The target is fungal DNA-directed RNA polymerase II subunit rpb7.

Target sequence: MPFFLKELSLTISLHPSYFGPRMQDYLKAKLLADVEGTCSGQYGYIICVLDSNTIDIDKGRVVPGQGFAEFEVKYRAVLWRPFRGEVVDAIVTTVNKMGFFANIGPLNVFVSSHLVPPDMKFDPTANPPNYSGEDQVIEKGSNVRLKIVGTRTDATEIFAIATMKEDYLGVL

Starting binder sequence: SELEDLRIFVEILNSVFRISPSWGEWYAREARREAREEIRDDPYAEEIDRLLRRIIRAIRRGDDETVDRLVARVVALLDRIIRR

Predicted structure:
């Protein structure tokens, strides 16, 4: 299953102007703003931080010479990353002669023209461009069912490639 | 357990939608797919699937109140399954 729960931590710097009774509320808000919707290439996309009452903020430490405090903030989150062989539903964003791009939630995926069903042909004269067959069109906004064939990760990003070229895949 | 994880994933649907409406729809569709797999033999499976379909439609029209209400109903059904 591509969604999973994980305990994560982040160091947050806090300017002294935020010290006081609202400090924990600010640190929690900063955590959410900094992590929700971001990608950890190692673990995948942070979809949502769970239950703010379980967020653990340490006592902090003052950074010598700068005046800021640093806090280690521990939290639970729902993460998501693609797995090779996974069948997913996506929304087409861009179509060109080399293939098409689609979004699977936070993830952008590329489908090569070689991995589009052969009865669908690129039509460069359409506005916007599309791949079209007898009864179906792949165009911006189309809902498509894909299979992930490969992923690549770096520190802050995941890239994936997928196929539409199997009987159970296609335009929905 | 996988069913307890599913319950958490459903419970936060509206939070994901508020972070990003487009992620909310995608997330809800994936949660519905997982529910079909995890509970497909359960007597509540069809009702949960119908409720998740209605949640997806509510997300598309931006109806936060309906999403919250229907999510609460799905979570209640999942809790009954978990406690069996």
């Amino acid at each position: 299953m591509p969604f999973f729960l994980k305990e994560l931590s982040l160091t947050i710097s806090l300017h002294p102007s935020y010290f006081g009774p609202r400090m924990q509320d600010y640190l929690k808000a900063k955590l959410l703003a900094d992590v929700e919707g971001t990608c950890s290439g190692q673990y995948g996309y942070i979809i949502c931080v769970l239950d703010s009452n379980t967020i653990d903020i340490d006592k902090g430490r003052v950074v010598p010479g700068q005046g800021f405090a640093e806090f280690e903030v521990k939290y639970r989150a729902v993460l998501w990353r693609p797995f090779r062989g996974e069948v997913v539903d996506a929304i087409v964003t861009t179509v060109n002669k080399m293939g098409f791009f689609a979004n699977i939630g936070p993830l952008n995926v590329f489908v090569s023209s070689h991995l589009v069903p052969p009865d669908m042909k690129f039509d460069p004269t359409a506005n916007p461009p599309n791949y079209s067959g007898e009864d179906q069109v792949i165009e911006k906004g189309s809902n498509v069912r894909l299979k992930i064939v490969g992923t690549r990760t770096d520190a802050t990003e995941i890239f994936a490639i997928a196929t539409m070229k199997e009987d159970y895949l296609g335009v929905l | 357990s996988e069913l307890e994880d599913l319950r958490i994933f459903v419970e936060i649907l509206n939070s994901v939608f508020r972070i990003s409406p487009s992620w909310g729809e995608w997330y809800a569709r994936e949660a519905r797919r997982e529910a079909r797999e995890e509970i497909r033999d359960d007597p509540y499976a069809e009702e949960i699937d119908r409720l998740l379909r209605r949640i997806i439609r509510a997300i598309r029209r931006g109806d936060d109140e309906t999403v919250d209400r229907l999510v609460a109903r799905v979570v209640a059904l999942l809790d009954r399954i978990i406690r069996r």

Nothing here is measured in an assay: every structure and every effect on binding is a model's prediction.

Q: Would you expect p.Glu38Leu to help this binder engage the target?

A: No, predicted engagement seems unaffected. Position 38 lies in the binder's second helix, and neither glutamate nor leucine keeps in touch with the target there. The added hydrophobic surface apparently has nothing to bury against. The starting binder remains the best design so far.

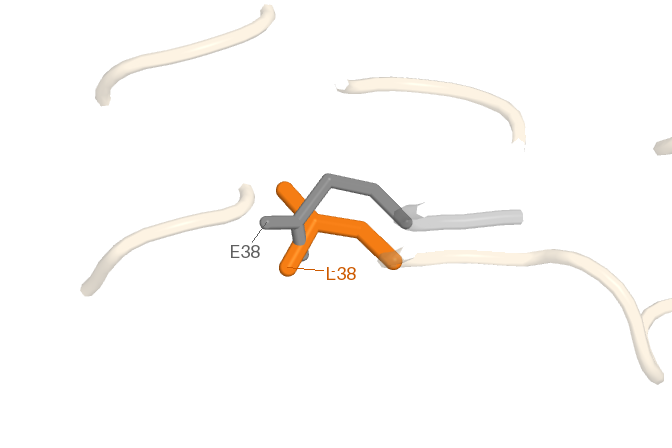
The binder's p.Glu38Leu, with the old side chain in gray and the new in orange; target residues, blue in close-ups, are too distant to appear. These views use one predicted model apiece and draw its polar contacts as dashes; the discussion ignores those that don't recur across predictions.

Q: Can you determine whether binding rises after p.Ile8Leu and p.Trp23Leu?

A: Predicted binding falls. In the binder's first helix, Ile8 rests against target Leu5 and Leu50; in its second, Trp23 covers target Gly37, Ile47, Gly105 and Pro106. Glycines leave backbone exposed, which a flat ring may cover better than leucine can. The mutant cannot be placed reliably on the target, however, and either mutation could be responsible. Neither is kept.

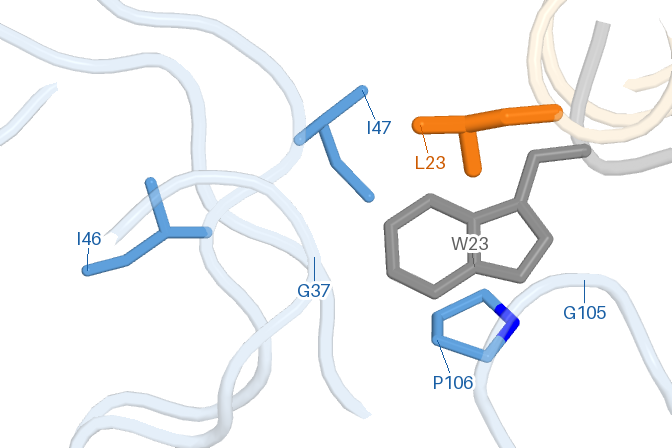
The binder's p.Trp23Leu beside target Gly37, Ile47, Gly105 and Pro106.

Q: Could p.Trp26Ser weaken the interaction with the target?

A: Yes, it is predicted to weaken it greatly. Trp26, in the binder's second helix, nestles among target Phe3, Ile47, Trp80, Ile104, Gly105 and Pro106. Small, polar serine probably leaves this broad hydrophobic patch unfilled, and the model finds no convincing arrangement for the complex. Trp26 stays.

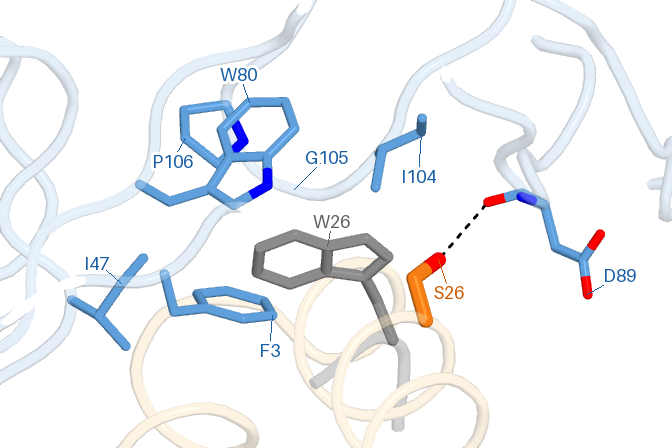
The binder's p.Trp26Ser among target Phe3, Ile47, Trp80, Ile104 and Pro106.

Q: Would you expect p.Trp26Phe with p.Glu34Leu to help the binder engage?

A: No, the pair is expected to hinder engagement severely. Phenylalanine keeps binder position 26 aromatic but may be too small to span the patch that tryptophan covers. Farther along that helix, the binder also gives up Glu34, which lies against target Met1. The new contacts are uncertain and the two effects cannot be separated. Both mutations are dropped.

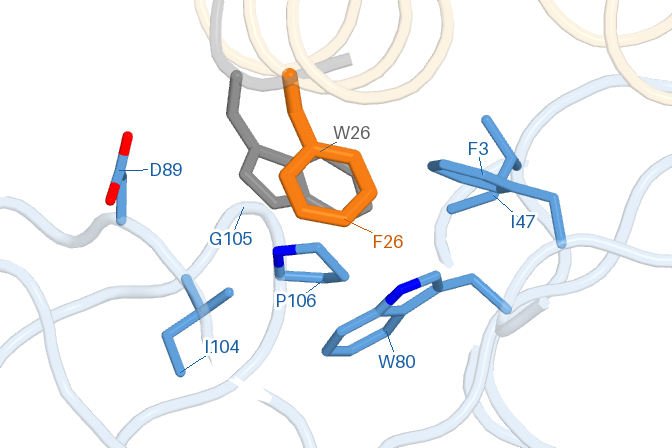
The binder's p.Trp26Phe, overlaid on the earlier design's pose, near target Phe3, Ile47, Trp80 and Ile104.

Q: Does binding rise after p.Trp23Tyr and p.Tyr27Leu?

A: No, computed binding falls. Binder Trp23 lies across target Ile47 and the loop residues around it, while binder Tyr27, one turn away, meets target Phe3 and Ile47. Both replacements are smaller, so reduced aromatic coverage is a plausible cause, although the mutant's placement is too doubtful to confirm it. The starting binder still leads.

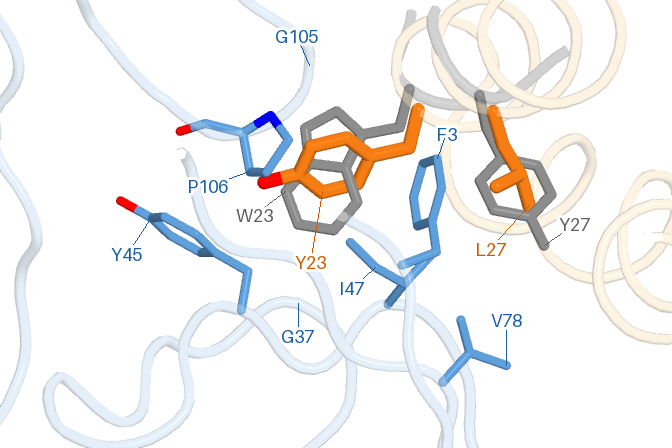
The binder's p.Trp23Tyr and p.Tyr27Leu, overlaid on the earlier pose, with target Phe3, Gly37, Ile47 and Pro106.

Q: Could p.Tyr27Arg with p.Glu30Pro weaken the interaction?

A: Yes, the model suggests it does. Binder Tyr27 and Glu30 both lean on target Phe3 from the second helix. Arginine brings a charge to a hydrophobic surface, and proline, unable to donate a backbone hydrogen bond, tends to disrupt helices. Either could explain why no dependable complex emerges, and neither is carried forward.

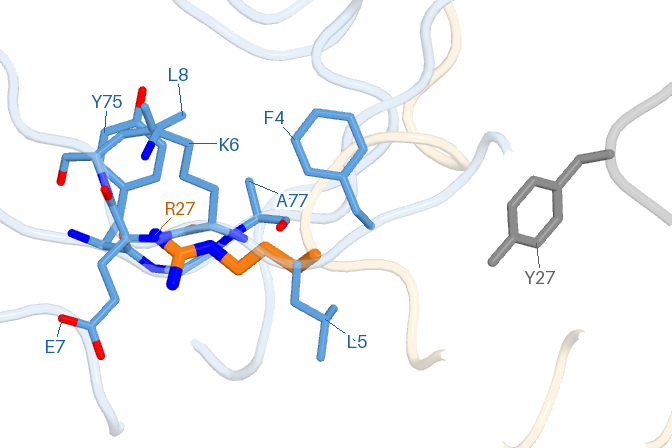
The binder's p.Tyr27Arg, overlaid on the earlier pose, with target residues including Phe4, Leu5, Glu7 and Arg76.

Q: Would you expect p.Ile12Asn to help the binder engage?

A: Yes, it is predicted to help. Ile12, in the binder's first helix, touches target Cys48, Leu50 and Val78. Asparagine keeps only the contact with Leu50, while binder Val16 gains one with target Cys48. The helix may settle differently without the branched isoleucine, but the contacts do not really explain why a polar residue is favored. This mutant becomes the best design so far.

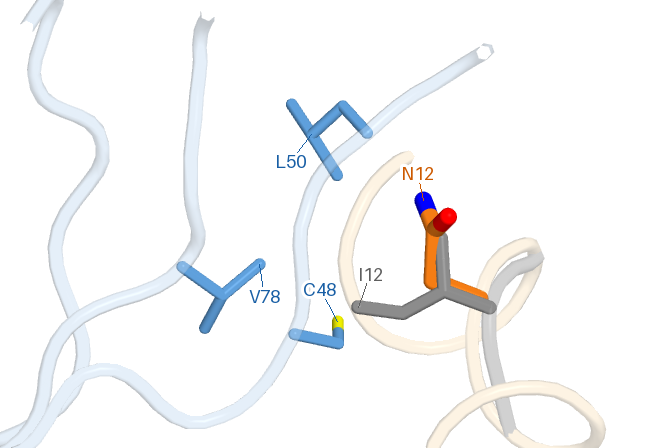
The binder's p.Ile12Asn beside target Cys48, Leu50 and Val78.

Q: Can you determine whether binding rises after p.Phe9Tyr and p.Ala31Leu?

A: Predicted binding rises. Phe9, in the binder's first helix, contacts target Met1, Phe3, Phe4, Leu5 and Val78. Tyrosine, a similar ring bearing a hydroxyl, retains the contacts with Phe3, Leu5 and Val78 and adds a hydrogen bond to the backbone of target Phe3. In the binder's second helix, Leu31 reaches that same phenylalanine, where alanine has no lasting contact. Either addition could account for the gain, and both join Asn12 in the best design so far.

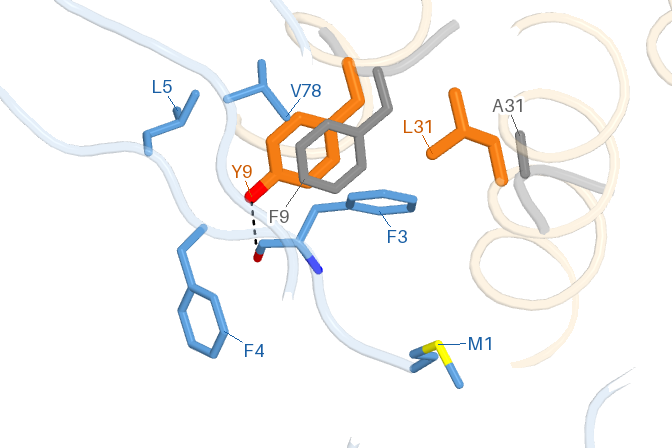
The binder's p.Phe9Tyr and p.Ala31Leu with target Met1, Phe3, Phe4, Leu5 and Val78.

Q: Could p.Ile8Phe with p.Tyr9Val weaken the interaction?

A: Yes, the predicted weakening is large. Valine can neither reach as far as binder Tyr9 nor offer a side-chain hydrogen bond to the target's backbone. Phenylalanine may meanwhile crowd target Leu5 and Leu50, where binder Ile8 fits. These remain inferences, since the mutant has no trustworthy bound structure, and it is set aside.

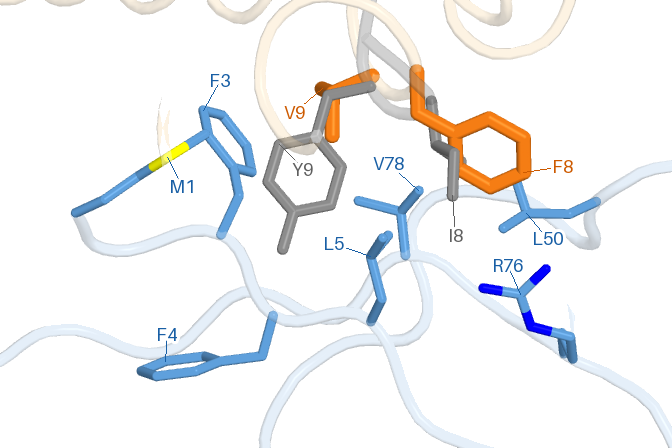
The binder's p.Ile8Phe and p.Tyr9Val with target Phe3, Leu5, Leu50 and Val78.

Q: Would you expect p.Glu30Trp with p.Arg33Met to help the binder engage?

A: Yes, the model indicates that this second-helix pair should help. Binder Trp30 meets target Phe3 as glutamate does, but offers it an aromatic partner. Binder Met33 makes no lasting contact, giving up arginine's hydrogen bond to the backbone of target Val87. Better ring packing or the removal of charges might be responsible, though neither mutation is tested alone.

Nearby contacts shift as well. Binder Tyr9 gains target Phe4 and no longer shows its hydrogen bond, binder Tyr27 loses target Ile47, and binder Leu31 loses target Phe3. Both mutations enter the best design so far.

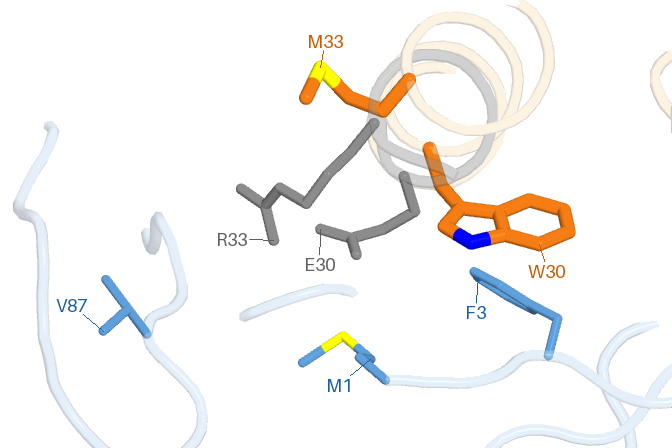
The binder's p.Glu30Trp and p.Arg33Met with target Met1, Phe3 and Val87.

Q: Does binding rise after p.Ile19Met and p.Tyr27Arg?

A: No, modelled binding falls sharply. Ile19, in the binder's first helix, sits against target Glu36 and Cys48, and flexible methionine may hold that spot less firmly. Arginine again replaces a binder ring beside target Phe3 with a charge. Both mutants carrying it fare poorly, but each has another mutation and an uncertain placement, so it is only a suspect. The pair is discarded.

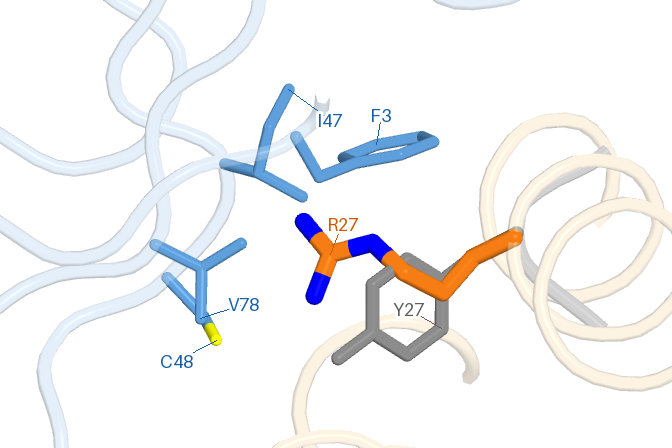
The binder's p.Tyr27Arg, overlaid on the earlier pose, with target Phe3, Ile47, Cys48 and Val78.

Q: Could p.Ile19Tyr with p.Trp26Val weaken the interaction?

A: Yes, a much weaker interaction is expected. Valine is hydrophobic but probably too short to replace binder Trp26 against target Trp80, Ile104 and their neighbors, in keeping with the serine and phenylalanine mutants. Tyrosine at binder position 19 could also be too bulky beside target Glu36 and Cys48. The new contacts cannot be established, and the best design so far is unchanged.

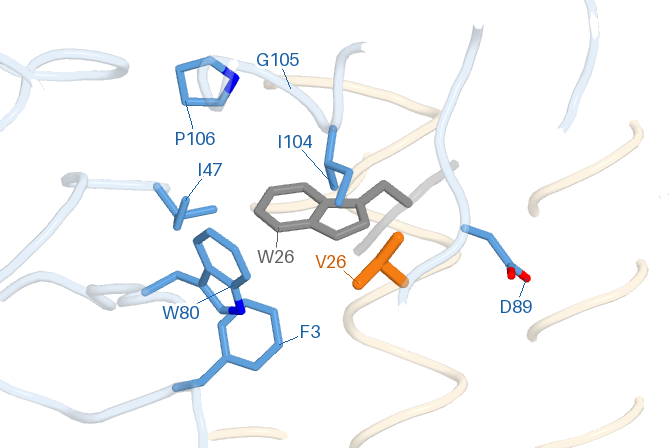
The binder's p.Trp26Val among target Phe3, Ile47, Trp80, Ile104 and Pro106.

Q: Would you expect p.Tyr9Phe with p.Trp23Leu to help the binder engage?

A: No, predicted engagement suffers badly. Phenylalanine at binder position 9 already fits against target Phe4, Leu5 and Val78 in earlier designs. Suspicion therefore falls more on the loss of binder Trp23 from the surface around target Gly37 and Pro106, though the model cannot settle on a bound arrangement. Neither mutation is retained.

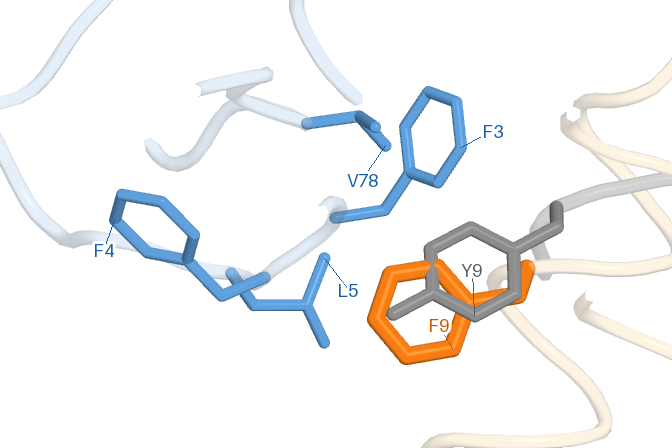
The binder's p.Tyr9Phe beside target Phe3, Phe4, Leu5 and Val78.

Q: Can you determine whether binding rises after p.Tyr9Glu and p.Val16Leu?

A: Computed binding falls steeply. Glutamate would put a charge against target Phe4, Leu5 and Val78, whose side chains cannot compensate for stripping away its water. Leucine may overfill the space that Val16, in the binder's first helix, occupies beside target Ile47 and Cys48. With no reliable complex to inspect, both explanations stay open. The mutant is dropped.

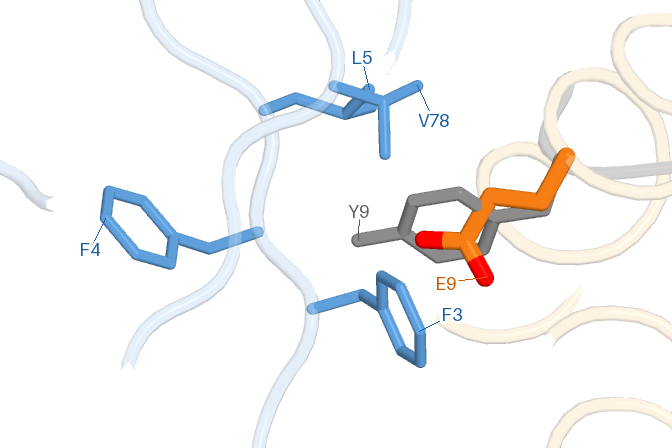
The binder's p.Tyr9Glu, overlaid on the earlier pose, with target Phe3, Phe4, Leu5 and Val78.

Q: Could p.Tyr9Phe with p.Trp30Glu weaken the interaction?

A: Unlikely; it is predicted to stay similar. Binder Phe9 contacts target Phe3 in addition to tyrosine's partners, Phe4, Leu5 and Val78, and binder Glu30 still touches target Phe3. Binder Tyr27 and Leu31 regain target Ile47 and Phe3, respectively, while binder Asp5 loses target Leu5.

These shifts may offset one another. Since restoring both starting residues changes so little, the earlier gains cannot simply be credited to binder Tyr9 and Trp30. They nevertheless remain, as the best design so far is not displaced.

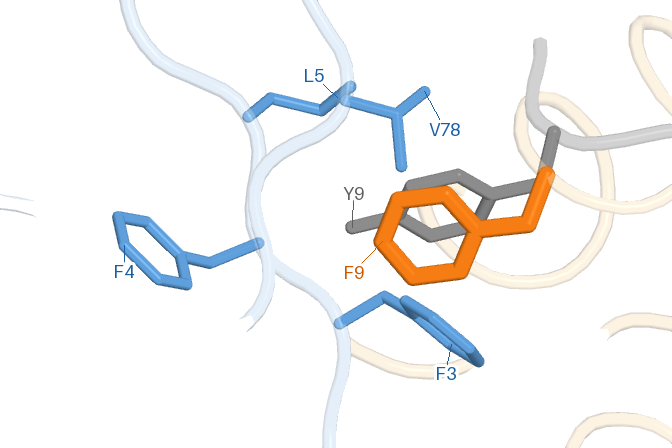
The binder's p.Tyr9Phe with target Phe3, Phe4, Leu5 and Val78 around it.

Q: Would you expect p.Asn12Phe with p.Ser15Phe to help the binder engage?

A: No, it is predicted to hinder engagement greatly. In the binder's first helix, Asn12 lies against target Leu50 and Ser15 against target Cys48. Two large rings may prevent such a close approach. That would fit the preference for asparagine over isoleucine at position 12, but the mutant's position on the target is unresolved and either ring could be at fault. Neither is kept.

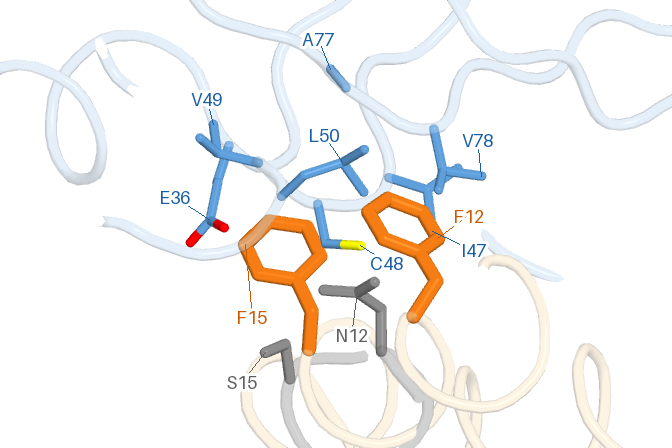
The binder's p.Asn12Phe and p.Ser15Phe, overlaid on the earlier pose, with target Glu36, Cys48, Leu50 and Val78.

The best design overall carries p.Phe9Tyr, p.Ile12Asn, p.Glu30Trp, p.Ala31Leu and p.Arg33Met, and is predicted to bind far better than the starting binder.

Final binder sequence: SELEDLRIYVENLNSVFRISPSWGEWYARWLRMEAREEIRDDPYAEEIDRLLRRIIRAIRRGDDETVDRLVARVVALLDRIIRR

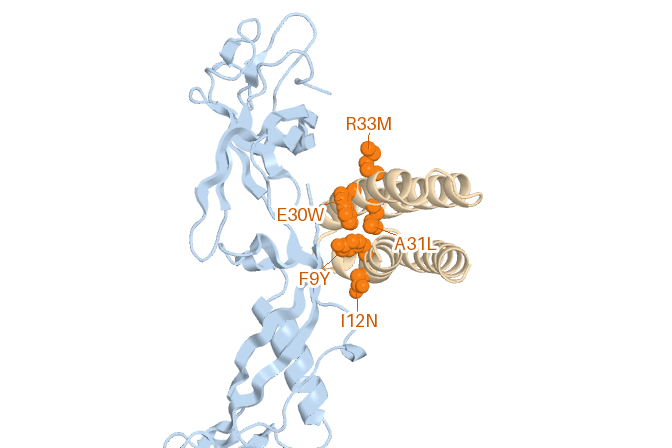
The whole final complex, with the target in pale blue, the binder in pale orange and side chains that differ from the start as orange spheres.

For this target, the predictions favor a largely hydrophobic face spread over two helices. On the binder's second helix they favor broad aromatic side chains. The clearest case is Trp26, which fills the patch formed by target Phe3, Ile47, Trp80 and Ile104 through Pro106. Paired mutations also support binder Trp23 over the target's glycine-containing loops and binder Tyr27 against target Phe3. Binder position 30 appears more tolerant, meeting that phenylalanine with either tryptophan or glutamate.

On the binder's first helix, the predictions favor tyrosine or phenylalanine at position 9, facing target Phe4, Leu5 and Val78, and compact asparagine at position 12, beside target Leu50. The binder's small Ser15 and aliphatic Ile8, Val16 and Ile19 extend this face, though none is tested alone. The predictions argue against shrinking binder Trp26 and, less directly, against smaller residues at 23, charges at 9 or 27, proline at 30, and bulky rings at 8, 12, 15 or 19.